The target is a DUF4031 domain-containing protein, of which the sequence here may be a single domain. Its binding site joins a stretch of strands and loops near the N terminus to a neighbouring patch of helix and polar loop residues.

Target sequence: MTVYIDPPTWPGHGRMWSHLVSDVSFEELHAFAARIGCPPRAFERDHYDVPEAHYADAVRAGAKEVGSKEIVRRITAAGLRRPKGRPAPSLPASTAPSASV

The starting binder is a nanobody (VHH): QVQLQESGGGLVQAGGSLRLSCAASAADFRLYSMGWYRQAPGKERAAAAAADPGGSTYAADSVKGRFTISRDNAKNTVYLQMNSLKPEDTAVYYCAAFHRSDPFMGYWGQGTQVTVSS

The predicted pose of the binder on its target:
Amino acid sequence: MTVYIDPPTWPGHGRMWSHLVSDVSFEELHAFAARIGCPPRAFERDHYDVPEAHYADAVRAGAKEVGSKEIVRRITAAGLRRPKGRPAPSLPASTAPSASV
Amino acid sequence: QVQLQESGGGLVQAGGSLRLSCAASAADFRLYSMGWYRQAPGKERAAAAAADPGGSTYAADSVKGRFTISRDNAKNTVYLQMNSLKPEDTAVYYCAAFHRSDPFMGYWGQGTQVTVSS
């Protein structure tokens, strides 16, 4: 089981949000999200939106804390990235892993 | 695509005030959610305040009532008014911009140091 969550740094609707993903399958992701009480409507193409208030619940349930760039890299490599019908943003030709912010 | 430049940091006595500014180079600035984040020594970066395009705002409990975020879409600028500063507010403050069409990618400034002396 390999579910990941980034820090709750995305602002929206007066709250902060994290993104919950799987690098294995959407089935794994949906099962994990259901276990921690995420509503189905929180699913957006390739991730669940998790409010800051539930971030600790996700980590306690086994989600691995990683940065947002790492999430995109992992789900892209797994073939699970589902962008909004636009090309992904360009990244530098060489991206060395480092401590993320 | 988006470049952010913070200014207004510095050294201030406890109880004092500072106003941070963040100038953004974005053609559609009004569509971005803008936020101020801070990282104290030995701690992870954390959100301090944020403002949505529609005017909704967020403030962390530790700064609520003391920090006020505002934005000026005509100048492509977001501000953080920091009042009643405490030594615990000492940190590097970062401006960040987020667009709904790119939910995993935020644009970040270089940061500005705020030091609050007792």

All structures and binding effects described here are computed, not measured in a laboratory. Numbering is sequential along each chain and follows no antibody scheme. Initially, the nanobody's framework, CDR2 and Phe98 cover the target from Thr9 to Met16, while Pro103 and Phe104 of CDR3 lie against the patch around target His19, His47 and Val72. Each mutant is compared with its parent, the best design so far.

The first mutant, P103S/F104T, alters CDR3. Binder Pro103 rests on target His47 and hydrogen-bonds through its backbone to His19, while binder Phe104 sits among target His19, His47, Ile71, Val72 and Arg81. The prediction: a far worse binder. No reliable pose emerges, plausibly because small polar side chains cannot replace the two rings.

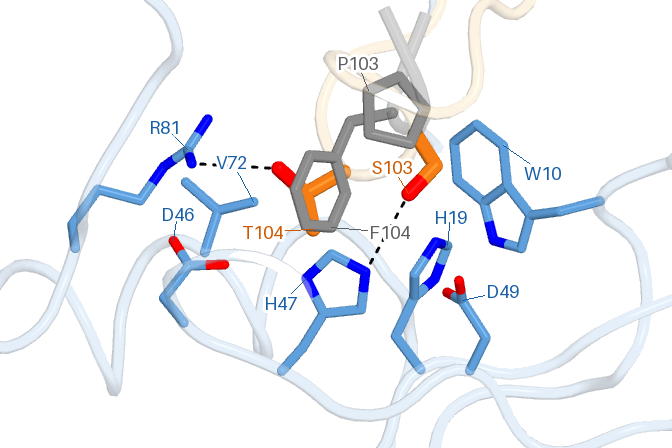
P103S/F104T, with old side chains in gray, new ones in orange and target residues, including His19, His47 and Val72, in blue. Each close-up shows one of several predicted models, with close polar atoms joined by dashes; the description keeps to bonds found in a majority of the models.

F98L/F104I replaces the same Phe104 along with binder Phe98, which lies on target Trp10 and Pro11. This mutant is predicted to underperform the parent by a wide margin. It cannot be placed with confidence, suggesting that hydrophobicity alone is insufficient at one or both positions.

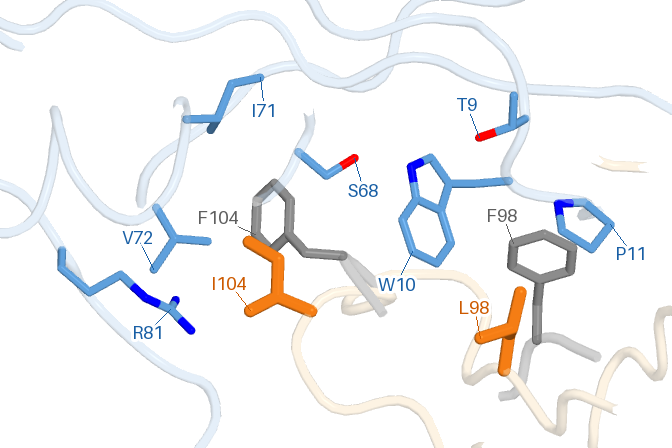
F98L/F104I near target Trp10, Pro11, Ile71 and Val72.

Next is T57I/P103H, which replaces a CDR2 threonine grazing target Gly14 and the proline beside target His19 and His47. Predicted binding improves, and both replacements are carried forward. His103 lies against target His47 and hydrogen-bonds to it, while binder Tyr37, Ser56 and Phe104 gain contacts with target Met16, His13 and Ile75, respectively. Since Ile57 remains peripheral, the histidine is the likelier cause.

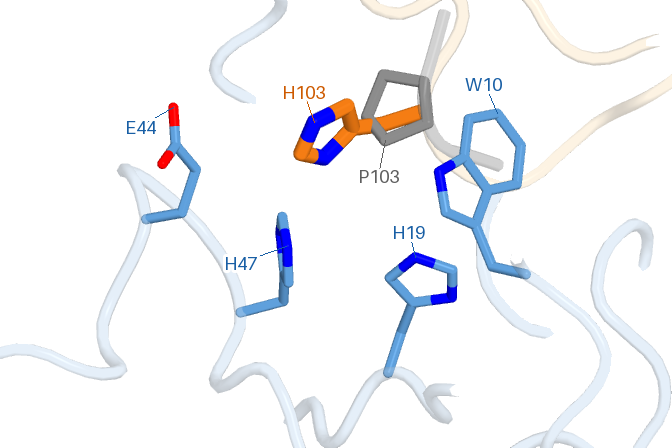
P103H near target Trp10, His19 and His47.

D52N/D102S/M105V replaces Asp52, hydrogen-bonded to the target His13 backbone; Asp102, salt-bridged to target Arg86; and Met105, lying on target Ser68 and Lys69. With these replacements, modelled binding is much weaker than the parent's. No dependable complex forms. Losing acidic groups near a basic surface may matter, as may shortening the methionine.

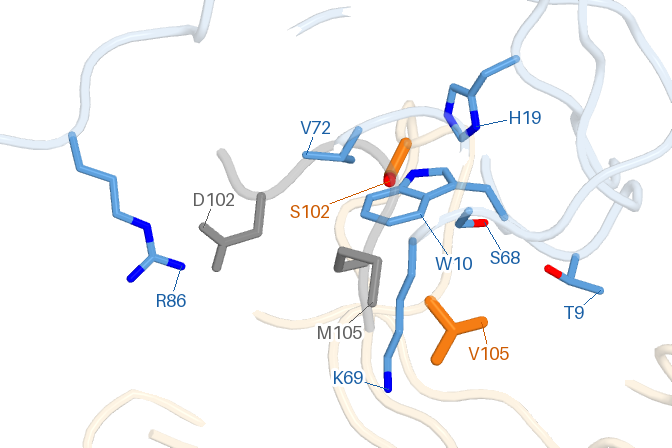
D102S/M105V laid onto the parent's pose, near target Ser68, Lys69 and Arg86.

S33V/Y58M/F98N spans all three CDRs. Ser33 brushes target Pro11, Tyr58 covers target Gly14, Arg15 and Met16, and Phe98 meets target Trp10 and Pro11. The computed result: a much poorer binder. Its pose is uncertain, perhaps because two aromatic surfaces disappear together.

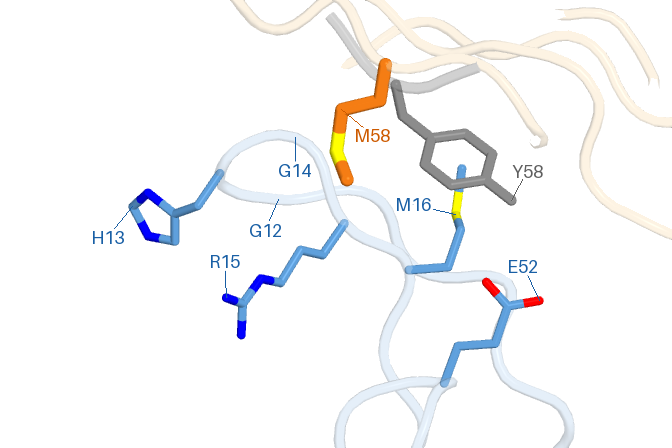
Y58M laid onto the parent's pose, near target Gly14, Arg15 and Met16.

S56K/F98M changes CDR2 Ser56, which touches target His13, and again removes the ring over target Trp10 and Pro11. The mutant is expected to fall far short of the parent. It has no trustworthy pose; a flexible methionine may substitute poorly for a flat ring, though the lysine could also be responsible.

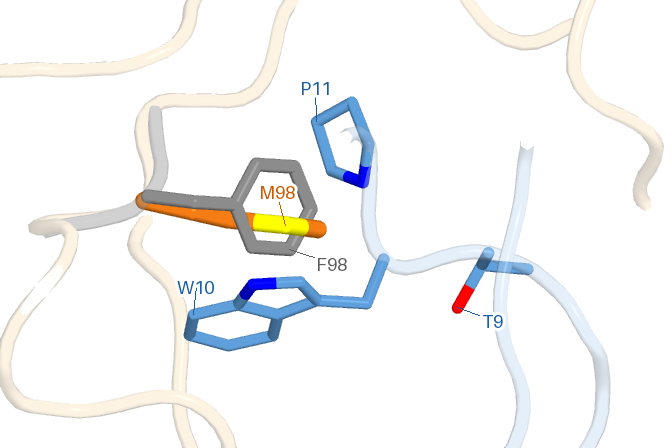
F98M laid onto the parent's pose, near target Thr9, Trp10 and Pro11.

In H99V/F104T, the outgoing His99 only skims target Trp10 and Arg86, whereas Phe104 fills a target pocket running from His19, Asp46 and His47 to the helix. Predicted binding worsens sharply. No convincing pose results, and suspicion falls on F104T because it removes the more extensive contacts.

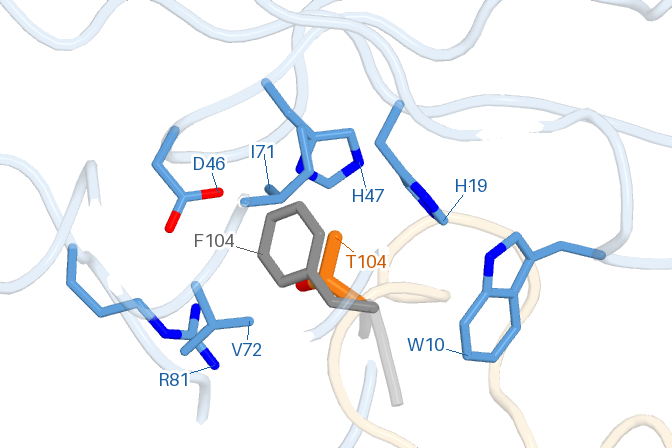
F104T among target His19, Asp46, His47, Ile71 and Val72.

G54K replaces a CDR2 glycine that has no persistent contact with the target. With it in place, predicted binding is about the same, and the parent is kept. Lys54 also makes no lasting contact, which probably explains the tolerance. Binder Ser33 gains packing and a hydrogen bond to the target Pro11 backbone, without evident benefit.

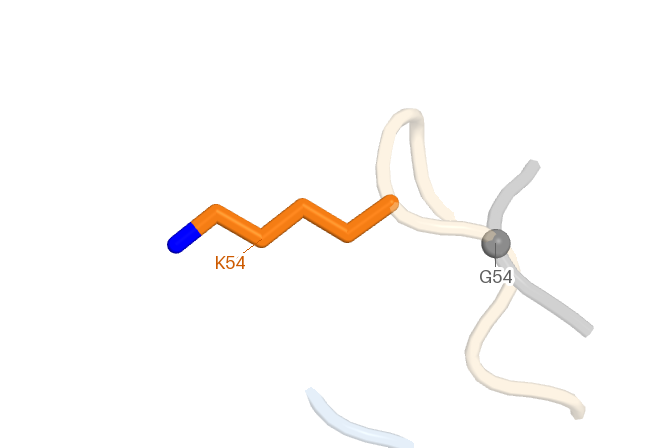
G54K, with no target residue close enough to be drawn.

S101D/M105Y replaces a CDR3 serine at the fringe of target Lys84 and Arg86, and the methionine on target Ser68 and Lys69. The prediction: a better binder, which becomes the parent. Asp101 forms a salt bridge with target Lys84 and a backbone hydrogen bond to Arg45, while Tyr105 lies on target Lys69 and Val72. Binder Ser33 and Phe98 gain contacts with target Pro11 and Thr9, respectively, although some packing on Met16 and His47 is lost. Charge complementarity is a plausible source of the gain.

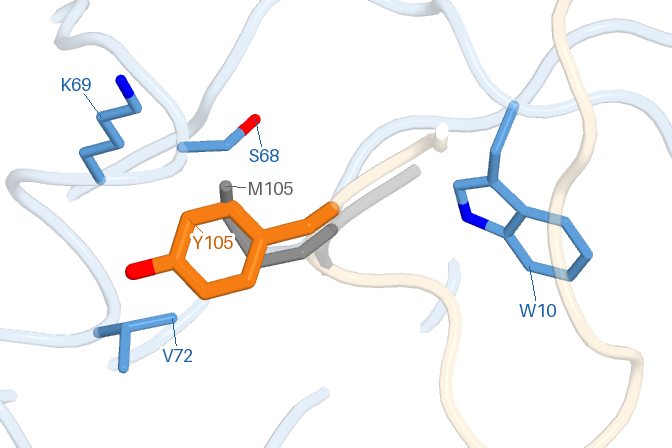
M105Y near target Ser68, Lys69 and Val72.

F104L changes only the ring enclosed by target His19, Asp46, His47, Ile71, Val72 and Arg81. The binder bearing it is predicted to underperform the parent. Leu104 no longer reaches target Asp46 or Ile71, and binder Trp108 loses target Thr9. The smaller side chain appears to underfill the pocket.

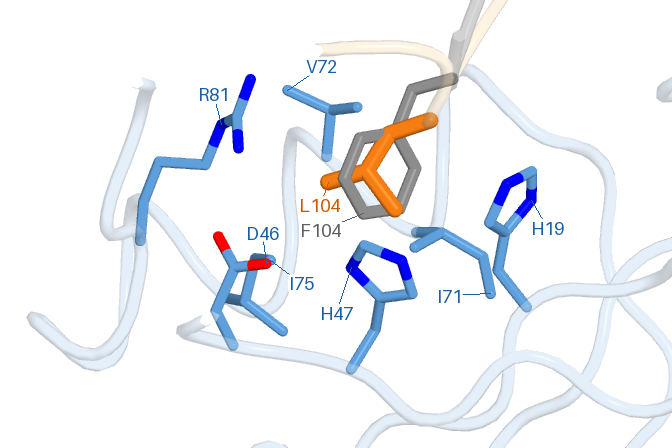
F104L among target His19, Asp46, His47, Ile71 and Arg81.

Y32F/H103F alters CDR1 Tyr32, which has no stable target contact, and His103, which in this parent rests on target Trp10 and His19 and hydrogen-bonds to the latter. Modelled binding worsens greatly. The pose shifts, Phe103 touches target His47 instead, binder Ser33 and Phe98 lose their recently gained contacts, and binder Arg100 approaches the like-charged target Lys84. Loss of the histidine's hydrogen bond is the likeliest trigger.

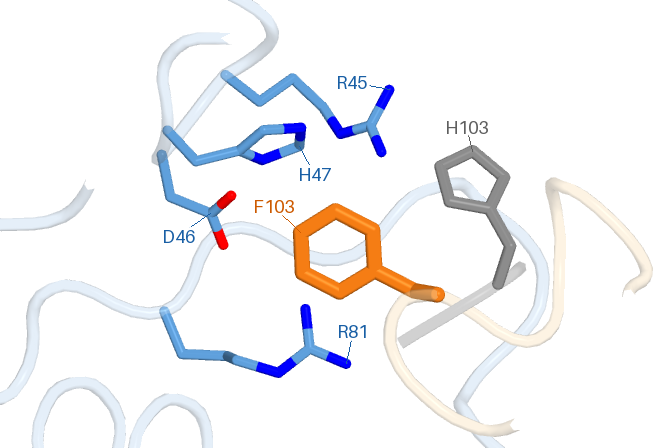
H103F, with the parent laid onto the new pose, near target Arg45, Asp46, His47 and Arg81.

S56R/I57T/H103P replaces Ser56 on target His13, Ile57 at the edge of target Gly14, and the histidine bonded to target His19. With all three in place, expected binding is far weaker than the parent's. The complex cannot be modelled reliably. Because the starting design accommodates Thr57 and Pro103, the arginine or the since-altered CDR3 may be responsible.

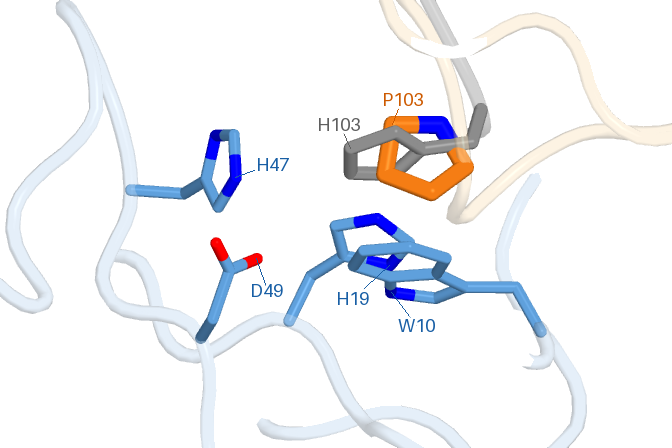
H103P laid onto the parent's pose, near target Trp10, His19 and His47.

G54K/S56L/F104Y changes the non-contacting glycine, the serine on target His13 and the pocket phenylalanine. The computed result: a better binder, and all three replacements are carried forward. Tyr104 keeps the ring's contacts, reaches target Ile75 and hydrogen-bonds to Asp46 and His47, with a backbone bond to Ser68. Leu56 rests on target His13, and Lys54 remains free. The hydroxyl seems to suit the pocket's polar side, although the leucine may contribute.

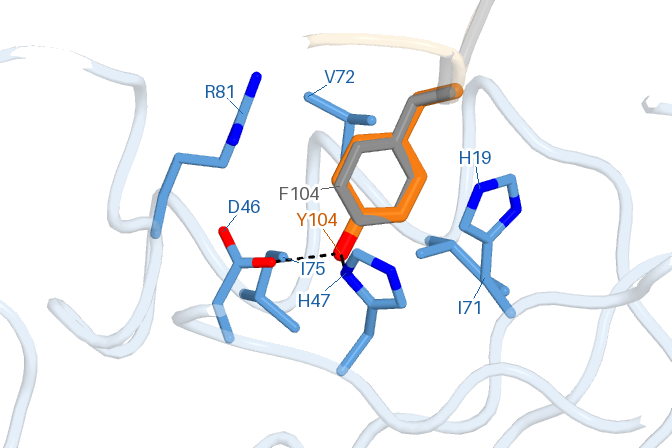
F104Y among target His19, Asp46, His47, Ile75 and Arg81.

Y105M restores methionine in place of the tyrosine on target Lys69 and Val72. This mutant is predicted to outperform the parent and succeeds it. Met105 lies on target Ser68 and Lys69, and binder Asp101 recovers its backbone bond to target Arg45, lost in the preceding step. A flexible chain may fit better beside binder Tyr104. The result also suggests that S101D drove the gain of S101D/M105Y, though the background differs.

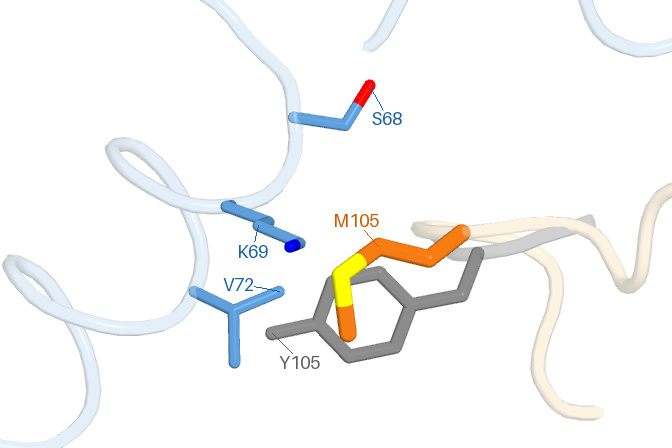
Y105M near target Ser68, Lys69 and Val72.

L56I/F98M/H103F replaces the leucine on target His13, the ring across target Thr9, Trp10 and Pro11, and the histidine bonded to target His19. Predicted binding deteriorates severely. No credible pose is found, in keeping with earlier mutants containing F98M or H103F, but the contributions cannot be separated.

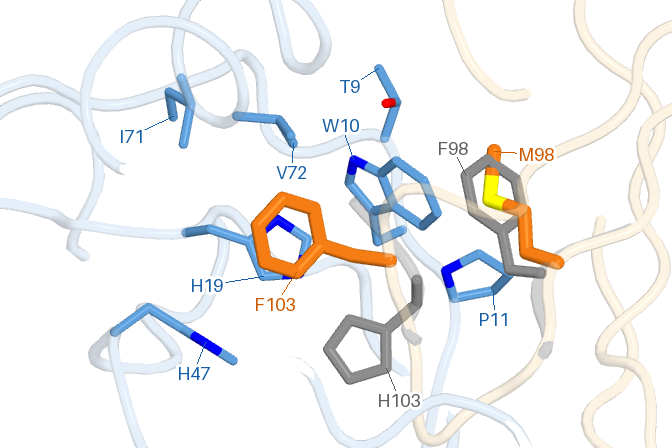
F98M/H103F near target Trp10, Pro11, His19 and His47.

D52L/M105Q replaces the aspartate that touches target Gly12 and bonds to the His13 backbone, and the methionine on target Ser68 and Lys69. With this pair, computed binding is much weaker than the parent's. Leu52 meets target Pro11 and Gly12 without the hydrogen bond, Gln105 retains only target Lys69, and binder Tyr104 loses target Ile75. Both the missing bond and the reduced helix packing may contribute.

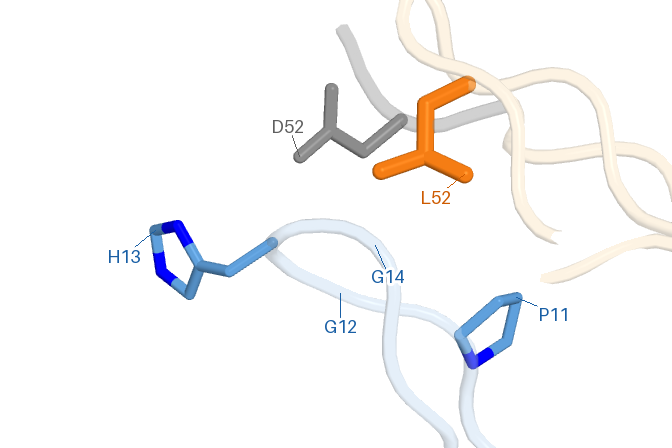
D52L near target Pro11, Gly12, His13 and Gly14.

The best design is therefore G54K/S56L/T57I/S101D/P103H/F104Y, which has a confidently modelled interface and is predicted to bind far better than the starting nanobody.

Its sequence is: QVQLQESGGGLVQAGGSLRLSCAASAADFRLYSMGWYRQAPGKERAAAAAADPKGLIYAADSVKGRFTISRDNAKNTVYLQMNSLKPEDTAVYYCAAFHRDDHYMGYWGQGTQVTVSS

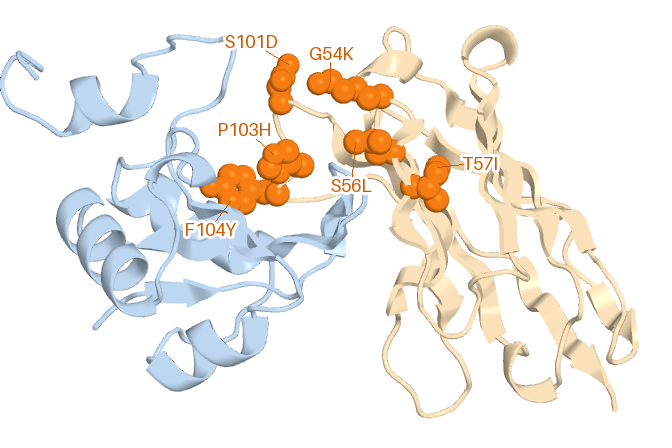
The final complex, with the target in pale blue, the binder in pale orange and side chains that differ from the start as orange spheres.

Against this target, the predictions favor a CDR3 that combines ring packing with polar bonds. Binder position 104 prefers an aromatic residue, best of those tried a tyrosine, which spans the target's hydrophobic Ile71, Val72 and Ile75 and its polar Asp46 and His47. Beside it, methionine at 105 suits the helix better than tyrosine. Combined replacements point, less directly, to histidine at 103 for bonding to target His19, and to aspartates at 101 and 102 facing target Lys84 and Arg81.

Along target Thr9 to Met16, the favored binder keeps aromatic Tyr37, Tyr58 and Phe98, with Ser33 and Asp52 bonding to the target backbone. Binder position 54 tolerates lysine, and 56 accommodates leucine. The predictions argue against a smaller side chain at 104 and, on the evidence of combined mutants only, against removing the ring at 98, losing the hydrogen bonds at 52 or 103, or placing a positive charge at 56.